# Antibody replacements at a helix and strand surface of ZapC

A protein surface that mixes charged and hydrophobic side chains poses a double problem: a binder must cover the nonpolar patches while compensating any polar group it removes from water. The site studied here, on the cell division protein ZapC of Idiomarina loihiensis, presents this mixture across helices, a strand and the adjoining loops. The binder is an antibody Fv with a heavy chain (HC) and a light chain (LC). All structures and binding outcomes below are computed predictions, and none has been measured.

Target sequence: MESESHWLWLFNTESGKLSVKLSDTDVFDTPYKPSQLVNIHFNEQMMDIEDATTFQIVSETLEAYPADKMPCAPQNAALNATAWCRFGRPQMPQSWHFQKSDISEWPLERRLCELNSGFDQGLFLILDTDDEFATCLLLSEGMQLSAIKSLRQYHVIKVTLNRLLPATVDLALSAQSNWGQQLA

Starting design: VH: QVQLVQSGAEVKKPGASVKLSCKASGYTFTEYYINWVRQAPGKGLEWIARIYPGSGSTYYNEKFKGRATLTADKSTSTAYMQLSSLRSEDTAVYFCARDTPAYWLKAYFDYWGQGTTVTVSS VL: DIVMTQSPSSLSASVGDRVTITCKASQGISSYVAWYQQKPGKAPKALIYSASTLQSGVPDRFTGSGSGTDFTLTISSLQPEDFADYFCQQHNSYPLTFGGGTKVEIK

In silico complex, binder last:
Amino acid sequence: MESESHWLWLFNTESGKLSVKLSDTDVFDTPYKPSQLVNIHFNEQMMDIEDATTFQIVSETLEAYPADKMPCAPQNAALNATAWCRFGRPQMPQSWHFQKSDISEWPLERRLCELNSGFDQGLFLILDTDDEFATCLLLSEGMQLSAIKSLRQYHVIKVTLNRLLPATVDLALSAQSNWGQQLA
Amino acid sequence: QVQLVQSGAEVKKPGASVKLSCKASGYTFTEYYINWVRQAPGKGLEWIARIYPGSGSTYYNEKFKGRATLTADKSTSTAYMQLSSLRSEDTAVYFCARDTPAYWLKAYFDYWGQGTTVTVSS
Amino acid sequence: DIVMTQSPSSLSASVGDRVTITCKASQGISSYVAWYQQKPGKAPKALIYSASTLQSGVPDRFTGSGSGTDFTLTISSLQPEDFADYFCQQHNSYPLTFGGGTKVEIK
């Protein structure tokens, strides 16, 4: 766990910026404003073992997809996901932006979903879910929600489960896996 | 000092029901999942179901759907599992186990209760 | 359901030996494997989660490795307190499933 064990959370109180110090010369800035965050009373703070493990797992999950099927660098998504899991303020649901589905349960292994606003359909990483809600981080470069509102990449929105759609990349891979098993 | 303390051994006849308890202490009960796992004599482990006490949300292994019912009492920090229509193959040690709150790391069990032996004899 | 095939089912070893236990998943599960130790009459104890992350308080002679379908638990220098049953568990998808276990015996 070499790289993650040396990474530091940085919080700059003047700029309000949450960042990860990756090395003496490399700093990764998250896009989150202080109003979106909690537990930011530090200048520097070591990433703990759970943070490092979360980053590794999210990275590996996203790296398992072909690069041409992903709208983002897996490392960047994993850093933002880890930051939100650690420091993100609980979200109020905003399901009204999205069209309904018939889903009432979401399988544990489905880490990706899509949401459809009627204007766009975006790919999201699921950060958390329960029987009612999913907290989703946008992986697509941007998503129009209404005539005048957009969601930026890596920003987080909470929705009821009946807004979730299976990710297209997962449907294609599932069909490929079943087909591949027969070719042995 | 996380601790899960389970109810005492049960002896039941086929067709009966049993309700097992799991009292949690040393952490915030509503913030962690509680899972139920059983182990028949000389056999491996079998996952039954889990509950999120904060919401009462449940998810069941299909093998136990219709027979197992999970509940939680937030005021006493106690999770319950009821298993109905008992058969001799339900004879096992039943464990409750805590599931970590870290979303991407969840579904493994960091703390376990001591187990409750249920014997179903005809 | 994801089948976890654990091997060997038992082994005999001496204090100081290096012990390797394997689990194979019936399909890809990324790194979502946990390992447990269970002593007779006791509840399982978590050793490792996410394939290689050591649970707090577990000695560093325990190491986990693997991804995809093939996973290993290694005990680098067996101690008297390590004679026990060991189980792998996938935590990728429901239903959660366990390997059949490996009994590690003295001698």

Residues are numbered sequentially along each chain, not by an antibody convention. Each variant is compared with the parent sequence, meaning the best design up to that point.

In the starting model, HC Tyr103 of CDR-H3 lies along target residues 126 to 129. HC Trp104 sits among target Ile57, Val58, Thr61, Arg111 and Leu125, and HC Leu105 rests against target Glu50 and Thr53. CDR-H2 meets target Asp131, while the LC loops contact a helix and the loop around target Leu108.

## CDR-H3 and neighbouring CDR-L3

Following HC A102S, the target is predicted to be bound better than by the starting design. Alanine grazes target Glu50, whereas serine grazes target Thr54. A small hydroxyl may suit this polar helix face, although such faint contacts do not establish a cause. The variant becomes the parent sequence.

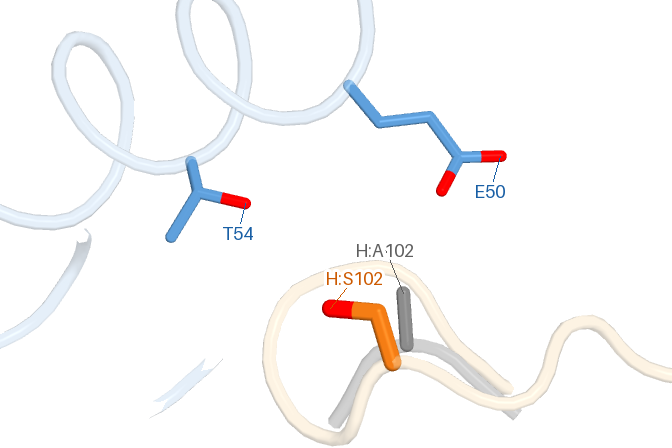
HC A102S beside target Glu50 and Thr54, with the old side chain gray, the new one orange and target residues blue. Only one of the repeated predictions is pictured each time, with dashes for its possible hydrogen bonds; the description keeps to bonds found in a majority of the models.

The predicted consequence of HC S102H + L105K is weakened binding. HC His102 reaches target Cys85. HC Lys105 keeps leucine's contact with target Thr53, forms a salt bridge and a hydrogen bond with Glu50, and hydrogen bonds to Thr54. Elsewhere, LC Tyr32 loses its hydrogen bond to target Arg111. The new polar contacts may not repay the cost of desolvating lysine, but neither replacement is isolated. Both are discarded.

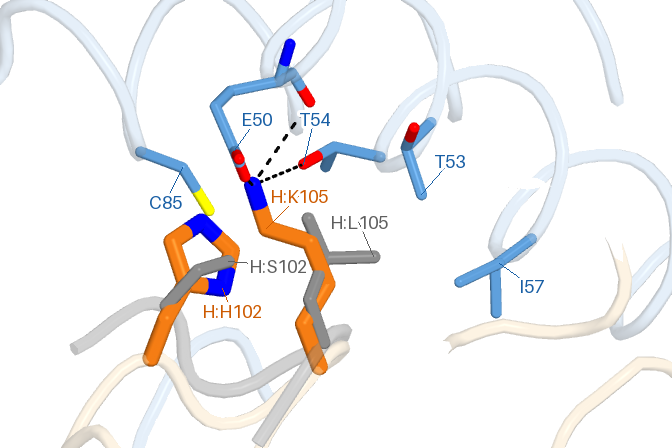
HC S102H + L105K with target Glu50, Thr53, Thr54, Ile57 and Cys85.

For LC Y94W, modelled affinity declines sharply from that of the parent sequence. Either ring contacts target Leu108, but the surroundings rearrange. The LC gains hydrogen bonds to target Thr61 and Glu109, while HC Trp104 loses its bond to the target Ile126 backbone and HC Tyr103 leaves target Arg111. The larger indole plausibly disturbs the seating of CDR-H3, and tyrosine stays.

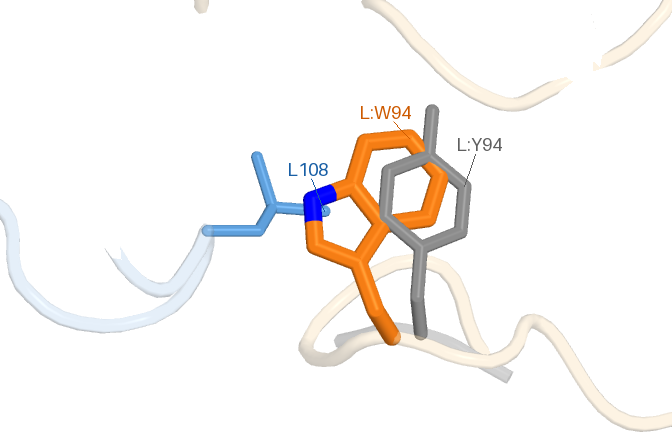
LC Y94W next to target Leu108.

In terms of predicted binding, HC T100L + S102A + A107G is neither a gain nor a loss. HC position 100 has no stable target contact with either side chain, and positions 102 and 107 give up marginal contacts with target Thr54 and Leu108. HC Trp104 again loses its bond to the target backbone, so that loss alone need not be costly. New LC hydrogen bonds to target Thr61 and Arg111 may compensate. The parent sequence is kept.

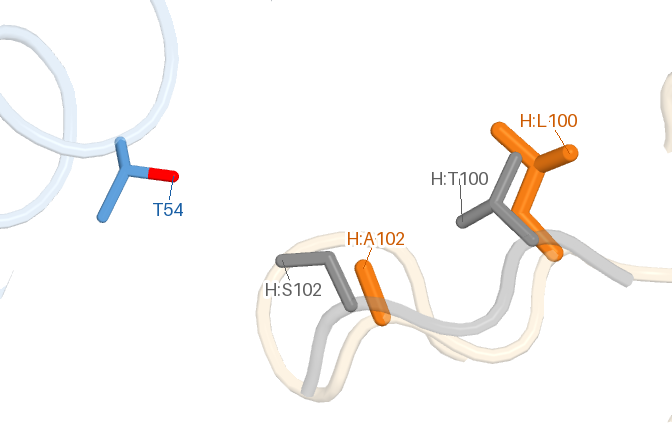
HC T100L + S102A with target Thr54.

Variant HC S102A + K106Y + A107G behaves in the model as a severely compromised binder. In the parent sequence, HC Lys106 lightly touches target Leu108, Asp128 and Thr129. The variant cannot be placed reliably, so its contacts are unknown. Because the other two replacements are tolerated in the preceding variant, suspicion falls on exchanging a flexible cation for a bulky neutral ring near target Asp128. Nothing is carried forward.

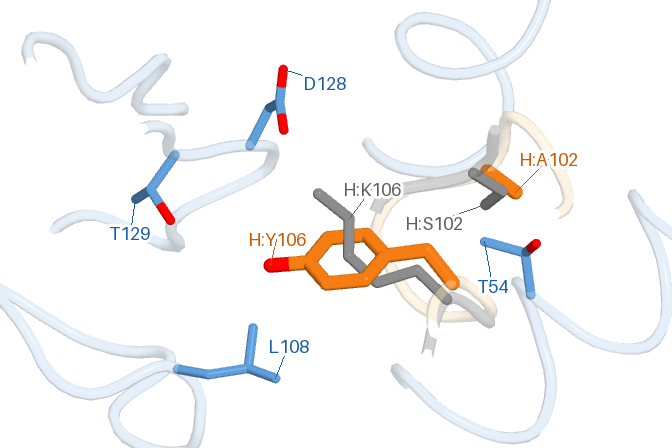
HC S102A + K106Y with target Thr54, Leu108, Asp128 and Thr129.

## CDR-H2 and HC position 102

The HC Y52K + S55R + S102R variant shows better predicted binding. HC Arg55 forms salt bridges with target Asp130 and Glu132, where serine has no lasting contact. HC Arg102 exchanges serine's faint touch on target Thr54 for salt bridges with Glu50 and Asp51. HC position 52 remains without a stable partner. Long cationic side chains appear to reach acidic clusters that serine cannot, although their individual contributions are unresolved. All three replacements enter the parent sequence.

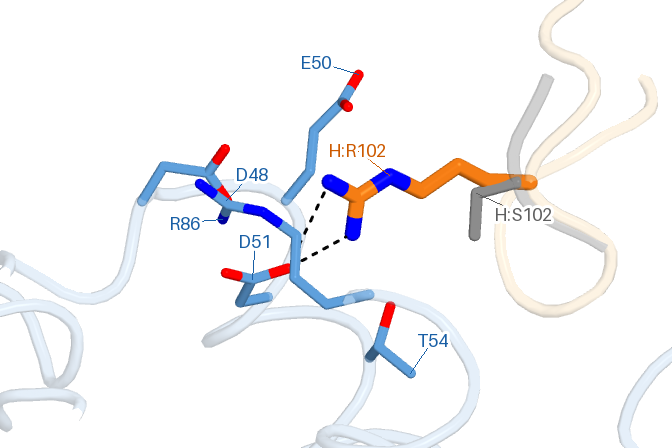
HC S102R among target Asp48, Glu50, Asp51, Thr54 and Arg86.

Following HC K52Y + R102A, the target is expected to be bound far less well. Alanine cannot maintain the salt bridges to target Glu50 and Asp51, and no dependable binding geometry emerges. Loss of positive charge is a plausible cause, even though HC Lys52 has no direct partner. It is an incomplete explanation, since the starting design docks with both restored residues. The parent sequence keeps HC Lys52 and Arg102.

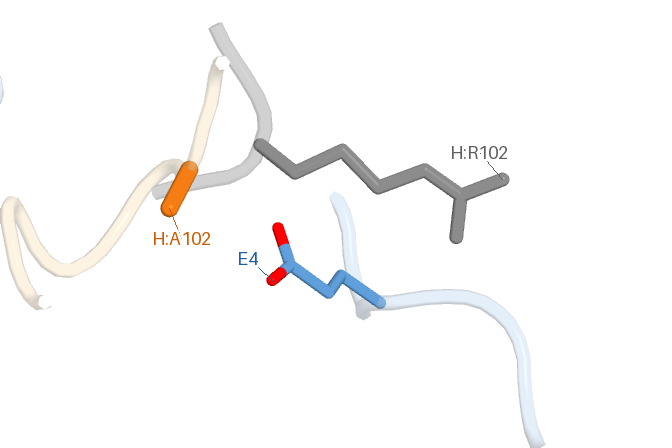
HC R102A, with the old binder superimposed on the new pose and target Glu4 drawn.

## The C-terminal side of CDR-H3

The computed consequence of HC K106R + HC Y108W + LC L96Y is greatly weakened binding. HC Arg106 retains lysine's packing against target Leu108 and bonds to its backbone, but lies close to the like charge of target Arg111. HC Trp108 and LC Tyr96 make new, glancing contacts with target Glu50 and Leu108, respectively. HC Arg55 approaches target Lys158, and hydrogen bonds to target Asp131 and Glu60 disappear. Charge repulsion may contribute to the decline, and the set is dropped.

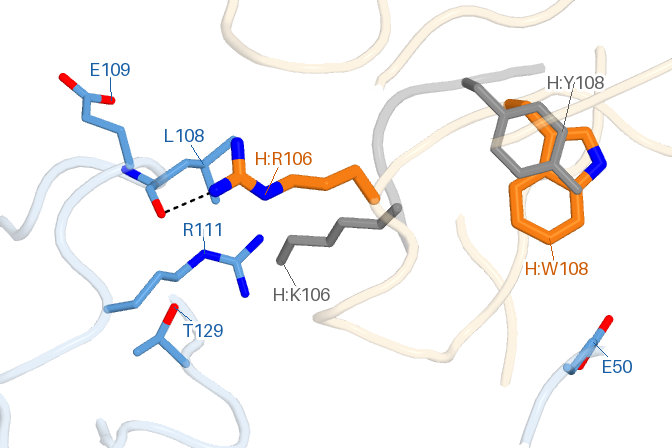
HC K106R + Y108W with target Glu50, Leu108, Glu109, Arg111 and Thr129.

For HC L105F, predicted affinity falls far below that of the parent sequence. Leucine fits against target Glu50 and Thr53, whereas the phenylalanine variant yields no trustworthy pose. This single replacement suggests that the space against the helix accommodates a branched aliphatic group more readily than a rigid ring. Leucine is retained.

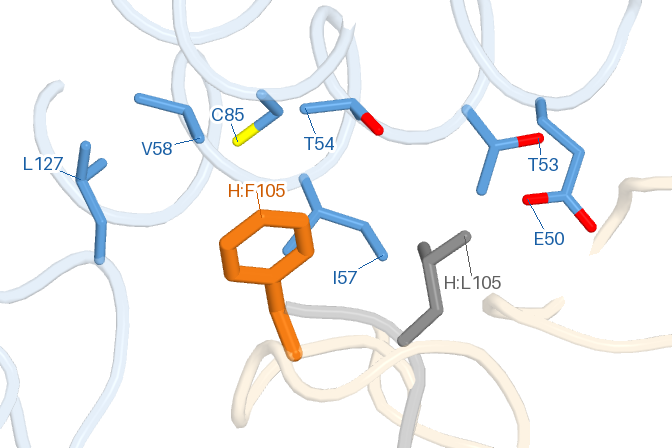
HC L105F with surrounding target residues, including Glu50, Thr53, Thr54 and Ile57.

In terms of modelled binding, HC K106R + A107G + Y108W is a slight improvement. HC position 106 now leaves target Leu108, and its arginine forms a salt bridge with target Asp128 and a hydrogen bond to the Thr129 backbone. HC Gly107 and Trp108 have no persistent target contacts. HC Tyr103 gains packing and a hydrogen bond with target Leu108, while HC Ser57 loses its bond to target Asp131.

The earlier HC Arg106 variant differs only in having HC Ala107 and LC Tyr96. Glycine may therefore give the loop the freedom to direct arginine toward the acid, although the comparison does not isolate it. All three replacements are adopted.

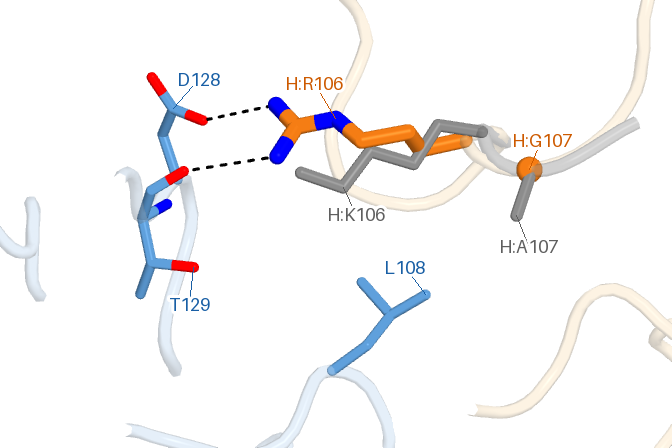
HC K106R + A107G with target Leu108, Asp128 and Thr129.

## The CDR-H3 tip and CDR-L2

Variant HC S57H + HC R102Y + HC W104L + LC T53S behaves as a much poorer binder in the prediction. HC Leu104 contacts only target Leu127, whereas tryptophan spans helix and strand and bonds to the target Ile126 backbone. HC Tyr102 hydrogen bonds to target Glu50 but forfeits the salt bridges. HC His57 still contacts target Asp131, and LC Ser53 preserves the hydrogen bond to target Thr53. The losses at HC positions 102 and 104 are thus the likelier causes, and the variant is set aside.

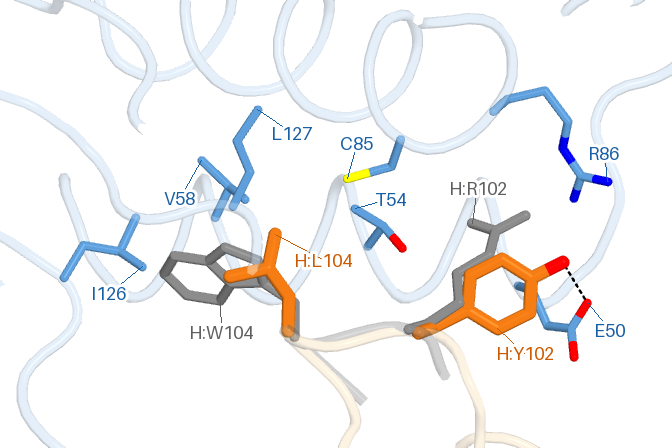
HC R102Y + W104L with target residues including Glu50, Val58, Ile126 and Leu127.

The HC R102Y + HC Y103T + LC S50T + LC S52Q variant shows far poorer predicted binding. HC Thr103 hydrogen bonds to the target backbone at Leu127 and Asp128, but lacks tyrosine's broad packing across the strand, Leu108 and Arg111. HC Tyr102 contacts target Glu50 and Cys85 without ion pairing. LC Thr50 presses more closely on target Thr53, and LC Gln52 gains a bond to target Glu60. These additions apparently cannot offset the lost aromatic surface and charge. The parent sequence stands.

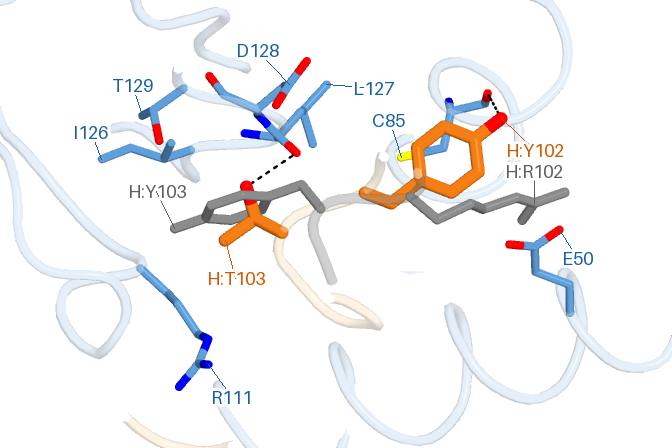
HC R102Y + Y103T with target Glu50, Cys85, Arg111 and residues 126 to 129.

## CDR-H2 and the LC rim

Following HC K52F + HC K65Q + LC L96Y, the target is predicted to be bound about as well as by the parent sequence. Neither HC position 52 nor framework position 65 engages the target before or after replacement. LC Tyr96 reaches target Leu108, which leucine does not, yet the combination brings no net benefit and is not adopted.

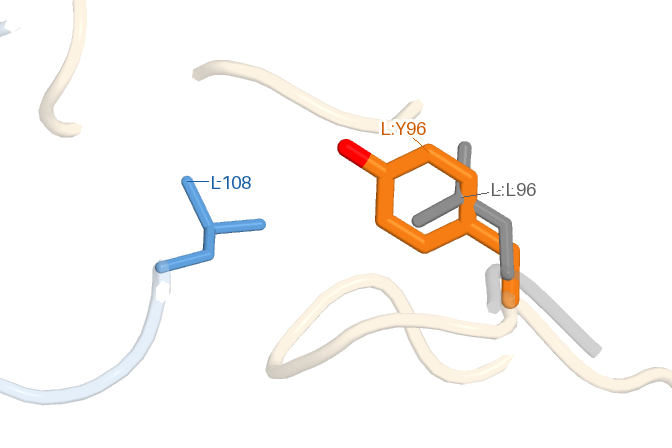
LC L96Y beside target Leu108.

The expected consequence of HC S57Y + HC K65Q + LC K24Q + LC L96Y is slightly strengthened binding. HC Tyr57 extends serine's contact with target Asp131 to include packing and a hydrogen bond with Glu132. LC Tyr96 again meets target Leu108, HC Trp104 adds target Leu127, and both glutamines, like the lysines they replace, lack stable target contacts. Given the preceding neutral result, HC Tyr57 is a plausible but unproven contributor. All four replacements are carried forward.

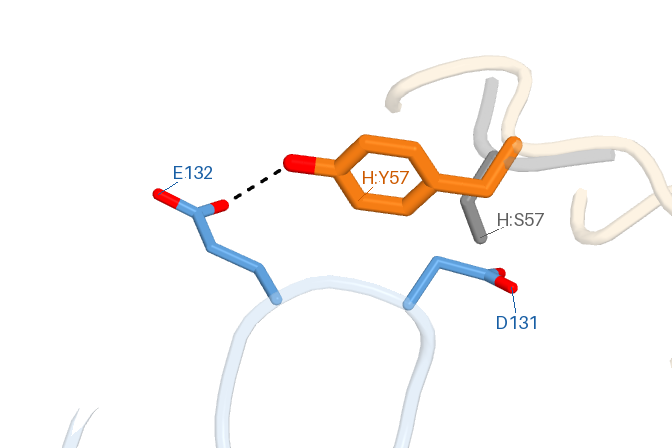
HC S57Y with target Asp131 and Glu132.

For LC T53Y, computed affinity declines from that of the parent sequence. Threonine contacts target Ile49 and hydrogen bonds to target Thr53; tyrosine lies against both but loses the bond. LC Ser93 also leaves target Glu109, although the HC gains hydrogen bonds elsewhere. A short hydroxyl side chain seems better matched to the distance from the helix, and threonine stays.

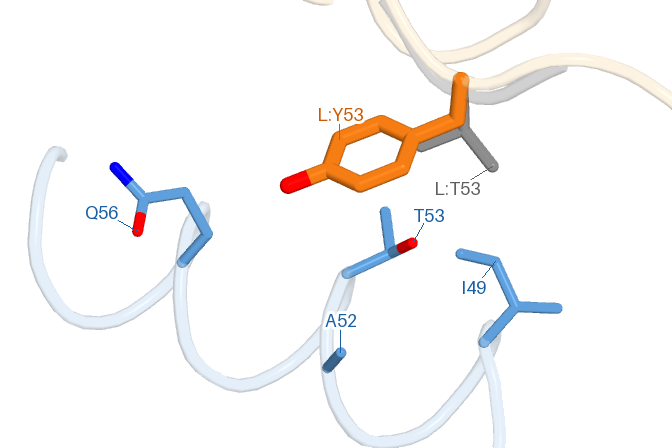
LC T53Y with target Ile49, Ala52, Thr53 and Gln56.

In terms of predicted binding, HC G54S + LC Q55Y is neither an advance nor a setback. Neither position makes a sustained target contact with its old or new residue, which is consistent with the outcome. The parent sequence is unchanged.

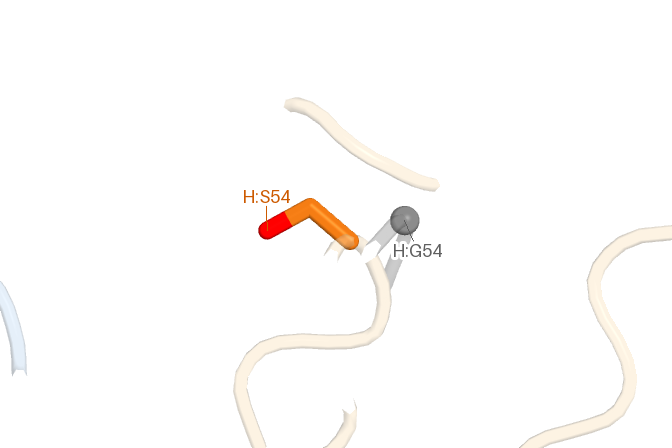
HC G54S, with no target residue near enough to be drawn.

Variant HC R50F + Y57D behaves in the model as a binder roughly equivalent to the parent sequence. HC Phe50 gives up arginine's salt bridge to target Asp131. HC Asp57 loses tyrosine's contacts with target Glu132 and sits near the like charges of Asp130 and Asp131. HC Arg55 gains a salt bridge to target Asp131, which may compensate, but the contacts do not fully explain this tolerance. The replacements are not kept.

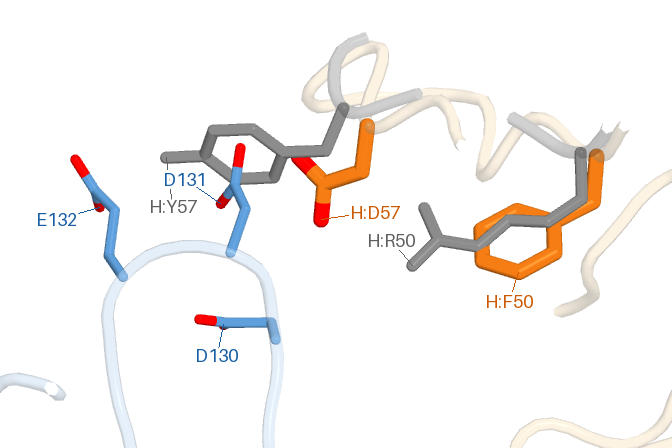
HC R50F + Y57D with target Asp130, Asp131 and Glu132.

## The interface as a whole

The best design carries HC Y52K + S55R + S57Y + K65Q + A102R + K106R + A107G + Y108W and LC K24Q + L96Y. It is predicted to bind far better than the starting design, with a confidently modelled interface.

Final design: VH: QVQLVQSGAEVKKPGASVKLSCKASGYTFTEYYINWVRQAPGKGLEWIARIKPGRGYTYYNEKFQGRATLTADKSTSTAYMQLSSLRSEDTAVYFCARDTPRYWLRGWFDYWGQGTTVTVSS VL: DIVMTQSPSSLSASVGDRVTITCQASQGISSYVAWYQQKPGKAPKALIYSASTLQSGVPDRFTGSGSGTDFTLTISSLQPEDFADYFCQQHNSYPYTFGGGTKVEIK

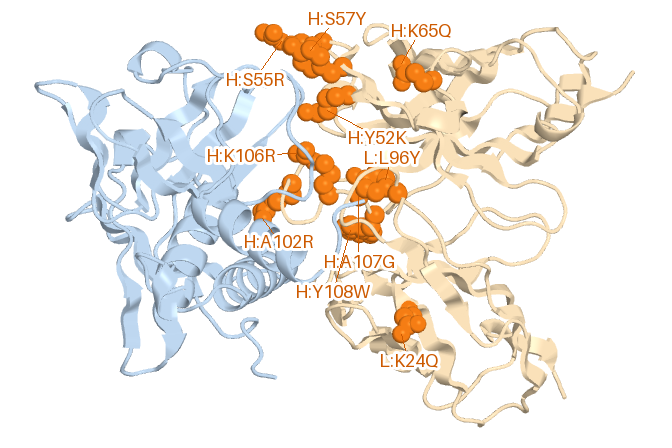
The final complex, with the target pale blue, the binder pale orange and side chains that differ from the start shown as orange spheres.

The predictions favor a hydrophobic CDR-H3 core flanked by positive charge. HC Tyr103 and Trp104 supply large aromatic surfaces that also hydrogen bond to the target backbone, while HC Leu105 provides aliphatic packing against the helix. Around them, arginines at HC positions 102, 106 and 55 pair with target Glu50 and Asp51, with Asp128, and with Glu132, respectively. HC Arg106 is favored in the company of Gly107. On the LC, the models prefer a short hydroxyl side chain at position 53 and tyrosine at position 94. HC Tyr57 and LC Tyr96 add peripheral packing of less certain value.

The predictions disfavor larger rings at HC position 105 and LC positions 53 and 94. They also disfavor combinations that shrink the CDR-H3 aromatics, put lysine at HC position 105, remove the cation at HC position 102 or 106, or steer an arginine toward target Arg111. In these models, extra hydrogen bonds are no dependable substitute for a well-fitted core with its flanking charges directed at the target's acidic groups.